Scientist: The target is an SDR family NAD(P)-dependent oxidoreductase from Lactiplantibacillus plantarum.

Target sequence: MQSKLAVIIGGTSGVGKHTAIDLANQNYHVIIVGSRADKGRQAQADISQATGNQAVQLALADLSTKTDVQQFAHQLAAMTYSTQ

Starting nanobody, numbered sequentially along the chain: QVQLVESGGGPVEAGGSLRLSCAASGRTDSILAMAWFRQAPGKEREFLSVLSWSDGSTSIADSVKGRFTMSRDPAKITVYLQMNGLKPEDTAVYYCAAMTIRISGRTGHPFILTDWGQGTQVTVSS

Predicted starting complex, target first:
Amino acid sequence: MQSKLAVIIGGTSGVGKHTAIDLANQNYHVIIVGSRADKGRQAQADISQATGNQAVQLALADLSTKTDVQQFAHQLAAMTYSTQ
Amino acid sequence: QVQLVESGGGPVEAGGSLRLSCAASGRTDSILAMAWFRQAPGKEREFLSVLSWSDGSTSIADSVKGRFTMSRDPAKITVYLQMNGLKPEDTAVYYCAAMTIRISGRTGHPFILTDWGQGTQVTVSS
Repeated sequence: MQSKLAVIIGGTSGVGKHTAIDLANQNYHVIIVGSRADKGRQAQADISQATGNQAVQLALADLSTKTDVQQFAHQLAAMTYSTQ
Repeated sequence: QVQLVESGGGPVEAGGSLRLSCAASGRTDSILAMAWFRQAPGKEREFLSVLSWSDGSTSIADSVKGRFTMSRDPAKITVYLQMNGLKPEDTAVYYCAAMTIRISGRTGHPFILTDWGQGTQVTVSS
């Protein structure tokens, strides 16, 4: 159980998306975080296709609410194991 | 990179107690949170508890609430799992995880990396 997990806030576009591609090429399990489902699903598909990595997941965060990084990390720990 | 070493597992009789430890070393100044998981034979890995590094606050899974508590020693960069009232169903390999903030060297963009320990076996006999 040595999968590396990387979470990229703002990973659905721009430099965040490039960062997600870099990590997916290094065999990370990648979770990209963005606010828009259409953009996020397109980015998820683009990253999987560009890298061949099937372990790319999308998490949608509501930018209108204050986000506590520690609360998000807590949620991601639970998410990682709920998908297996 | 953060290296995690779990310890304190072993055999214990039902109703007994154990305290697991997880010591972090390496680039520990960027830790956001540390967590405990377990994996029983033939089962999926199960989330148990998470501790926020900034204030030491914890959250614990309903399945072990009232029996397990998580704590830390920030000077040693170590977290603990106190397990009381142990049952045979608690038999599993117990894993520690750490979530750290990292900066991509290529893009300068931040990301959160999760590192895992190798696990410690807990075996509860009836």

Colleague: Every structure and binding effect here is computed rather than measured, so take each as a prediction.

Scientist: Does S52Y/S59T/T114F cost us anything in binding to the target?

Colleague: No cost; predicted binding holds. In CDR3, F114 keeps the backbone hydrogen bond to the target's L5 and adds contact with L76. In CDR2, though, Y52 only grazes the target's Q70, where serine rested against it, and T59 loses the hydrogen bond to H74. Gains and losses may cancel. The starting design remains the incumbent.

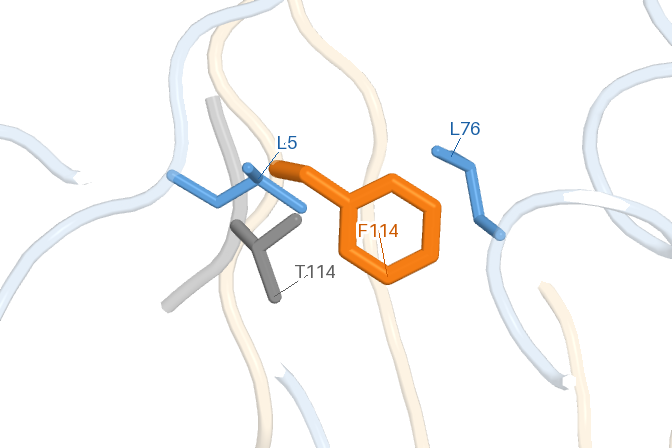
T114F beside target L5 and L76, with the old side chain gray, the new one orange and target residues blue. Throughout, dashed lines are the polar contacts of just the one model drawn; a bond that most other predictions lack is treated as absent in the text.

Scientist: True or false: M99T/F111Y/T114K binds less tightly than the incumbent.

Colleague: True; it is predicted to bind far less tightly, and is dropped. In the incumbent, these CDR3 residues meet nonpolar parts of the target: M99 at A73 and A77, F111 at I8 and L23, and T114 at L5. Shortening the methionine or putting a charge beside leucine could hurt, but the mutant has no dependable modelled placement, and no single replacement can be blamed.

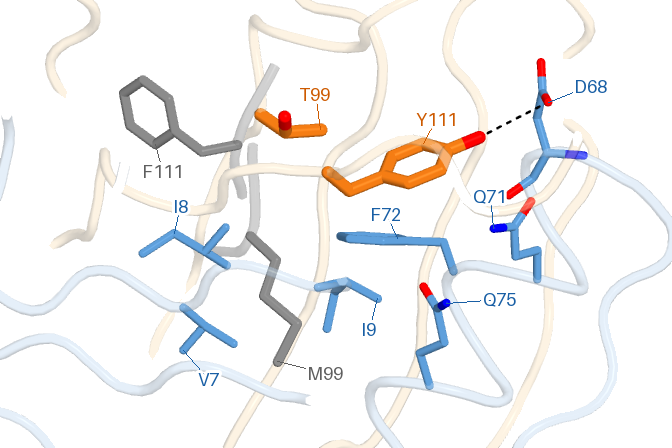
F111Y and M99T with target V7, I8, I9, D68, Q71, F72 and Q75.

Scientist: Is F111Y/L113N/T114A a poorer binder than the incumbent?

Colleague: No, an equivalent one by prediction, so nothing is carried forward. Y111 keeps the target's I8 and L23 and adds A6, while the polar N113 largely gives up leucine's contact with target Y28. A114 still hydrogen-bonds to target L5, since that bond needs only the backbone. Tyrosine at 111 is evidently tolerated.

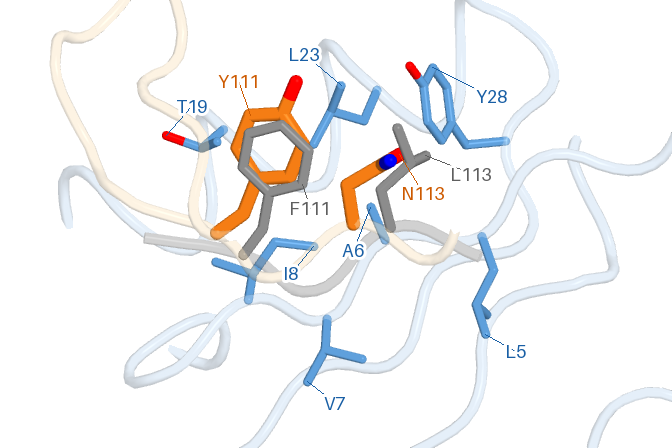
F111Y and L113N with target L5, A6, V7, I8, T19, L23 and Y28.

Scientist: For my report, what is the expected effect of S52T on binding?

Colleague: Essentially none, and the incumbent stays. Serine rests against the target's Q70, and threonine hydrogen-bonds to it. The binder's V50, S57 and S59 also pick up Q70, but V50 leaves target H74. CDR2 seems to rearrange its contacts along this helix without a net gain.

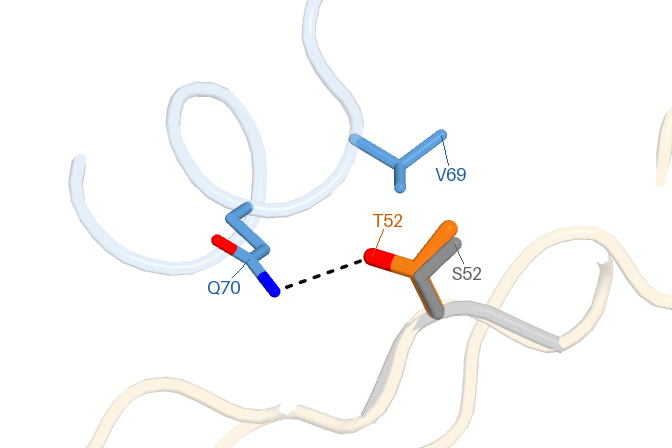
S52T near target V69 and Q70, with the old binder laid onto the new pose.

Scientist: Any binding penalty from L32F/F111L?

Colleague: Yes, a heavy predicted penalty, so we discard it. L32, in CDR1, only skims the target's V69, whereas F111 lies against I8 and L23. Leucine may fill that hydrophobic site less well than a ring, or the larger F32 may crowd the helix. The modelled complex is too uncertain to say.

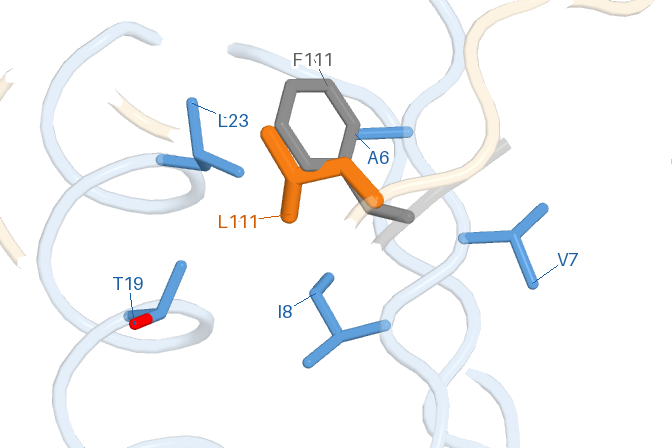
F111L with target A6, V7, I8, T19 and L23.

Scientist: Does S52T/M99Y/S104H cost us any binding?

Colleague: No, it is predicted to gain binding and becomes the incumbent. Methionine at 99 touched the target's A73 and A77; tyrosine lies across L76, A77 and T80 and hydrogen-bonds to T80. Also in CDR3, H104 reaches target T19, D22 and L23, where serine hardly met T19. T52 only brushes target Q70 and was neutral alone, so the new rings probably help by covering more surface, though their shares cannot be separated.

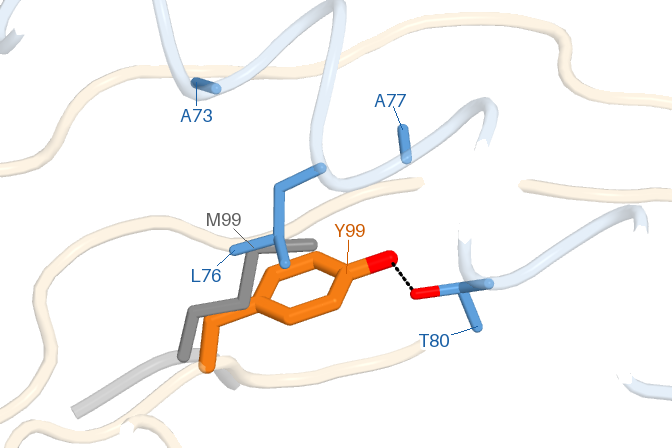
M99Y with target A73, L76, A77 and T80.

Scientist: True or false: adding F111Y makes it bind less tightly than the incumbent.

Colleague: False; it is predicted to bind more tightly, and we carry it forward. The ring keeps the target's L23 and trades I8 for A6. The binder's H104 gains a hydrogen bond to target D22 while letting go of L23. No hydrogen bond to the target appears for the new hydroxyl, so the benefit may come from a subtle reseating of CDR3.

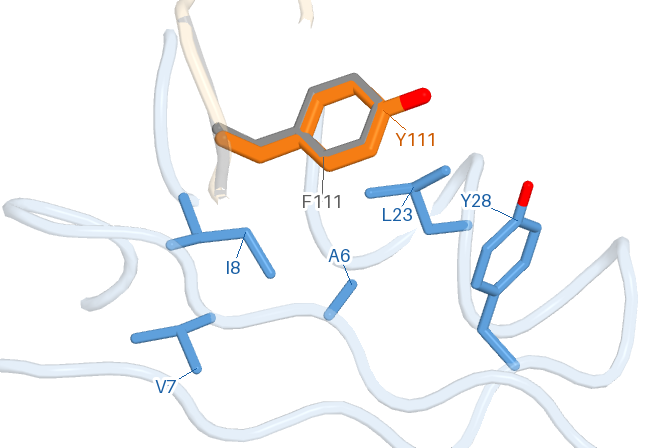
F111Y with target A6, V7, I8, L23 and Y28.

Scientist: Is S54D a poorer binder than the incumbent?

Colleague: Yes, poorer in the prediction, so it is not kept. This CDR2 serine just skirts the target's V69, and the aspartate just skirts Q70. In this pose the carboxylate finds no partner, so it may lose some hydration and get nothing back.

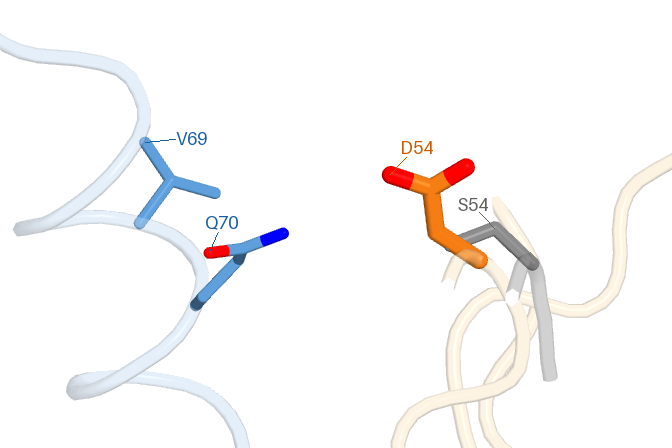
S54D near target V69 and Q70.

Scientist: In brief, what is the expected effect of L32Y/T58S?

Colleague: No real effect is expected, and the incumbent stands. Leucine at 32 scarcely reaches the target's F72, while tyrosine nestles against V69, F72 and A73 and hydrogen-bonds to the backbone of V69 and A73. But in CDR2, S58 loses the backbone hydrogen bond that T58 made to target Q70, and the binder's Y99 and T114 loosen on target T80 and L5. Those losses may offset the new contacts.

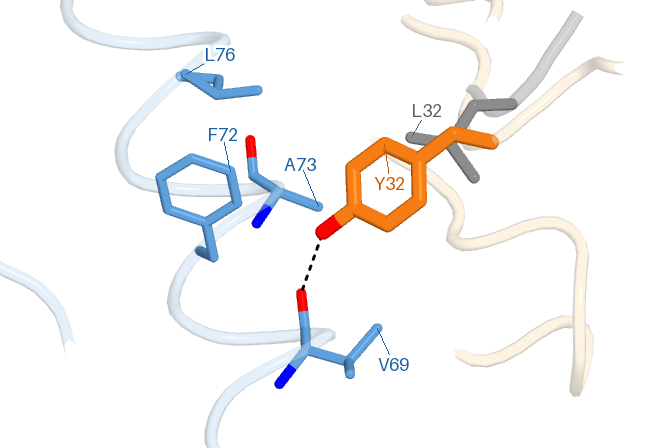
L32Y with target V69, F72, A73 and L76.

Scientist: Any binding penalty from Y99D/T114V?

Colleague: Yes, a severe one is predicted, and the mutant is dropped. It cannot be placed reliably on the target. Valine is threonine's size, and the backbone bond from 114 to target L5 has survived other side chains. I therefore suspect D99 more: a short, charged group replaces the ring covering the target's L76, A77 and T80. The pair cannot prove that.

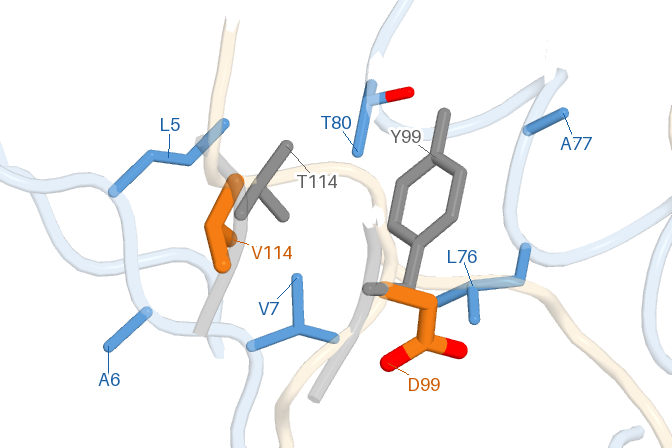
T114V and Y99D with target L5, A6, V7, L76, A77 and T80, the mutant laid onto the earlier design's pose.

Scientist: Does R106H cost us anything in binding?

Colleague: Yes, predicted binding falls, so arginine stays. R106, in CDR3, forms a salt bridge with the target's D22, which histidine hardly reaches. Being shorter and mostly uncharged at neutral pH, histidine is probably a poor substitute opposite that carboxylate.

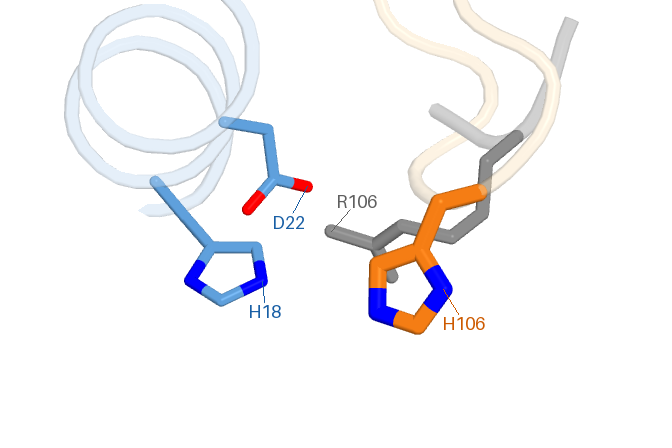
R106H near target H18 and D22.

Scientist: True or false: Y99E binds less tightly than the incumbent.

Colleague: True, far less tightly in the model, and we keep tyrosine. Glutamate retains only the target's L76, losing A77 and T80 along with the hydrogen bond. The binder's T114 also eases off target L5. This lone replacement suggests that the largely nonpolar patch favors a bulky, uncharged residue, which fits the poor showing of the mutants containing T99 and D99.

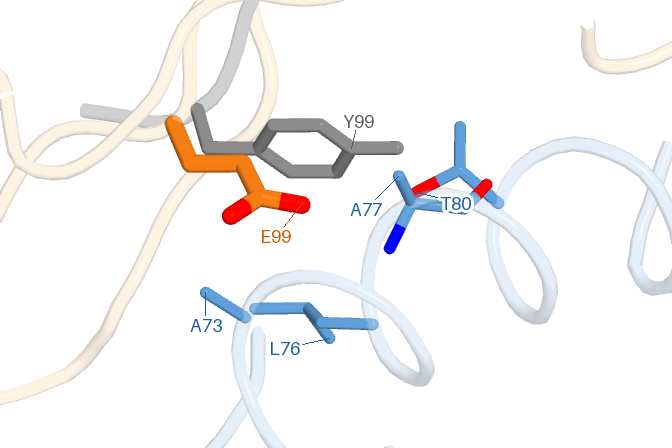
Y99E with target A73, L76, A77 and T80.

Scientist: Is S57R a poorer binder than the incumbent?

Colleague: Yes, it is predicted to be poorer and is set aside. The small CDR2 serine sits against the target's Q70, while arginine makes only glancing contact with Q71 and H74 and forms no salt bridge. The binder's Y99 slips from target T80 and H104 loses its hydrogen bond to D22. New contacts elsewhere, including framework R45 with target Q2, apparently fail to compensate.

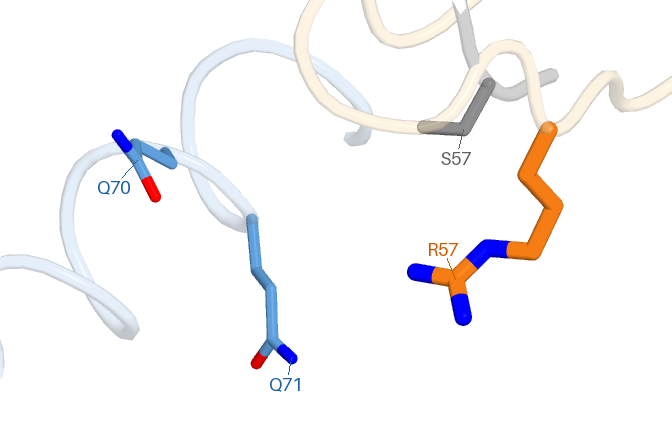
S57R near target Q70 and Q71.

Scientist: What effect on binding should I expect from A33V/S54D?

Colleague: It is expected to enhance binding, and becomes the incumbent. In CDR1, alanine barely reached the target's A73, whereas valine fits against A73 and H74. D54 now forms a salt bridge with target K66 and a hydrogen bond to Q70, and the binder's L32 also engages Q70, though Y99 loosens on target T80 and H104 loses its bond to D22. Since S54D alone was unfavorable, valine may seat the loops so that the aspartate finds its partners. Without A33V by itself, we cannot tell how much the aspartate adds.

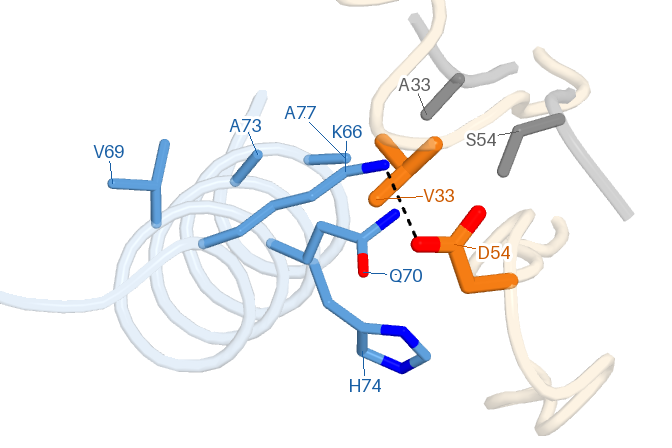
A33V and S54D with target K66, V69, Q70, A73, H74 and A77.

Scientist: Any binding penalty from V33I/D54I/I112E?

Colleague: Yes, a large predicted penalty, so the incumbent is unchanged. No trustworthy complex emerges, and any of the replacements could be responsible. I33 adds bulk against the target's A73 and H74, and I54 cannot form the salt bridge to K66. E112 puts a charge where isoleucine lay against the target's hydrophobic V7 and I9, while pairing with the V7 backbone.

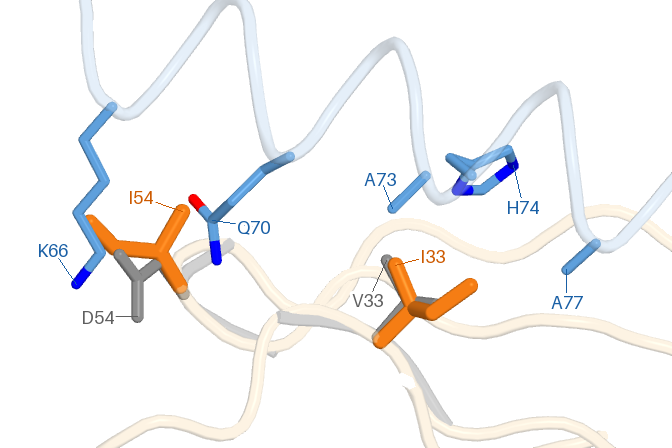
V33I and D54I with target K66, Q70, A73, H74 and A77, the mutant laid onto the earlier design's pose.

Scientist: Does Y111W cost us any binding?

Colleague: Yes, binding is predicted to weaken, and tyrosine stays. Tryptophan keeps the target's I8 and L23 and adds A6 and Y28, but the binder's L113 loses A6. The larger ring may crowd its neighbor, although the contacts do not fully explain the decline.

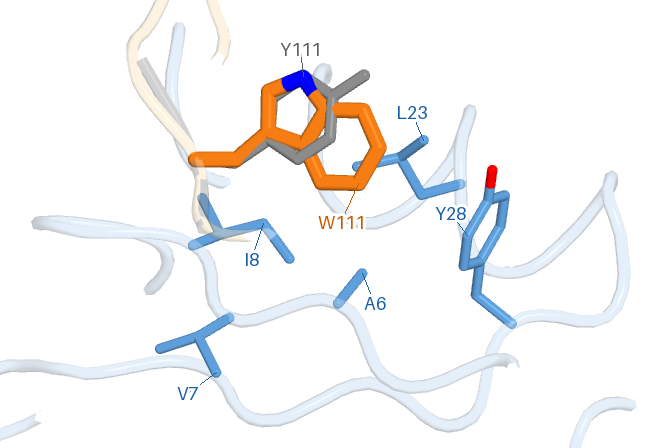
Y111W with target A6, V7, I8, L23 and Y28.

Scientist: Which design comes out best overall?

Colleague: The one carrying A33V/S52T/S54D/M99Y/S104H/F111Y. It is predicted to bind far better than the start, with a confidently modelled interface.

Final sequence: QVQLVESGGGPVEAGGSLRLSCAASGRTDSILVMAWFRQAPGKEREFLSVLTWDDGSTSIADSVKGRFTMSRDPAKITVYLQMNGLKPEDTAVYYCAAYTIRIHGRTGHPYILTDWGQGTQVTVSS

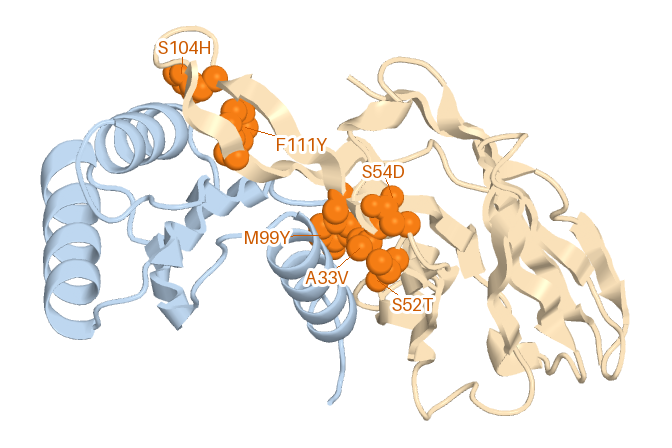
The whole final complex, with the target pale blue, the binder pale orange and the side chains that differ from the start as orange spheres.

Scientist: So what does this target want from a binder?

Colleague: The predictions favor a CDR3 that pairs with the target's strand at V7 and covers the nearby hydrophobic surface, using I112, L113 and an aromatic at 111, where tyrosine beats phenylalanine and tryptophan. Along the target helix bearing T19 and D22, they favor arginine at 106 for the salt bridge, with H104, T107 and H109 adding contact.

On the target's other helix, they favor a large uncharged residue such as tyrosine at binder position 99, over L76 and A77. Valine at 33 suits target A73 and H74, and in its company aspartate at 54 meets K66. The small hydroxyl side chains of T52 and S59 hydrogen-bond to target H74, while framework F37, R45, F47 and W116 cover the stretch from target A77 to Y81.

The things to avoid are an acid at 99, losing the arginine at 106, tryptophan at 111, and charges left without a partner, as with R57 or with D54 in the absence of V33.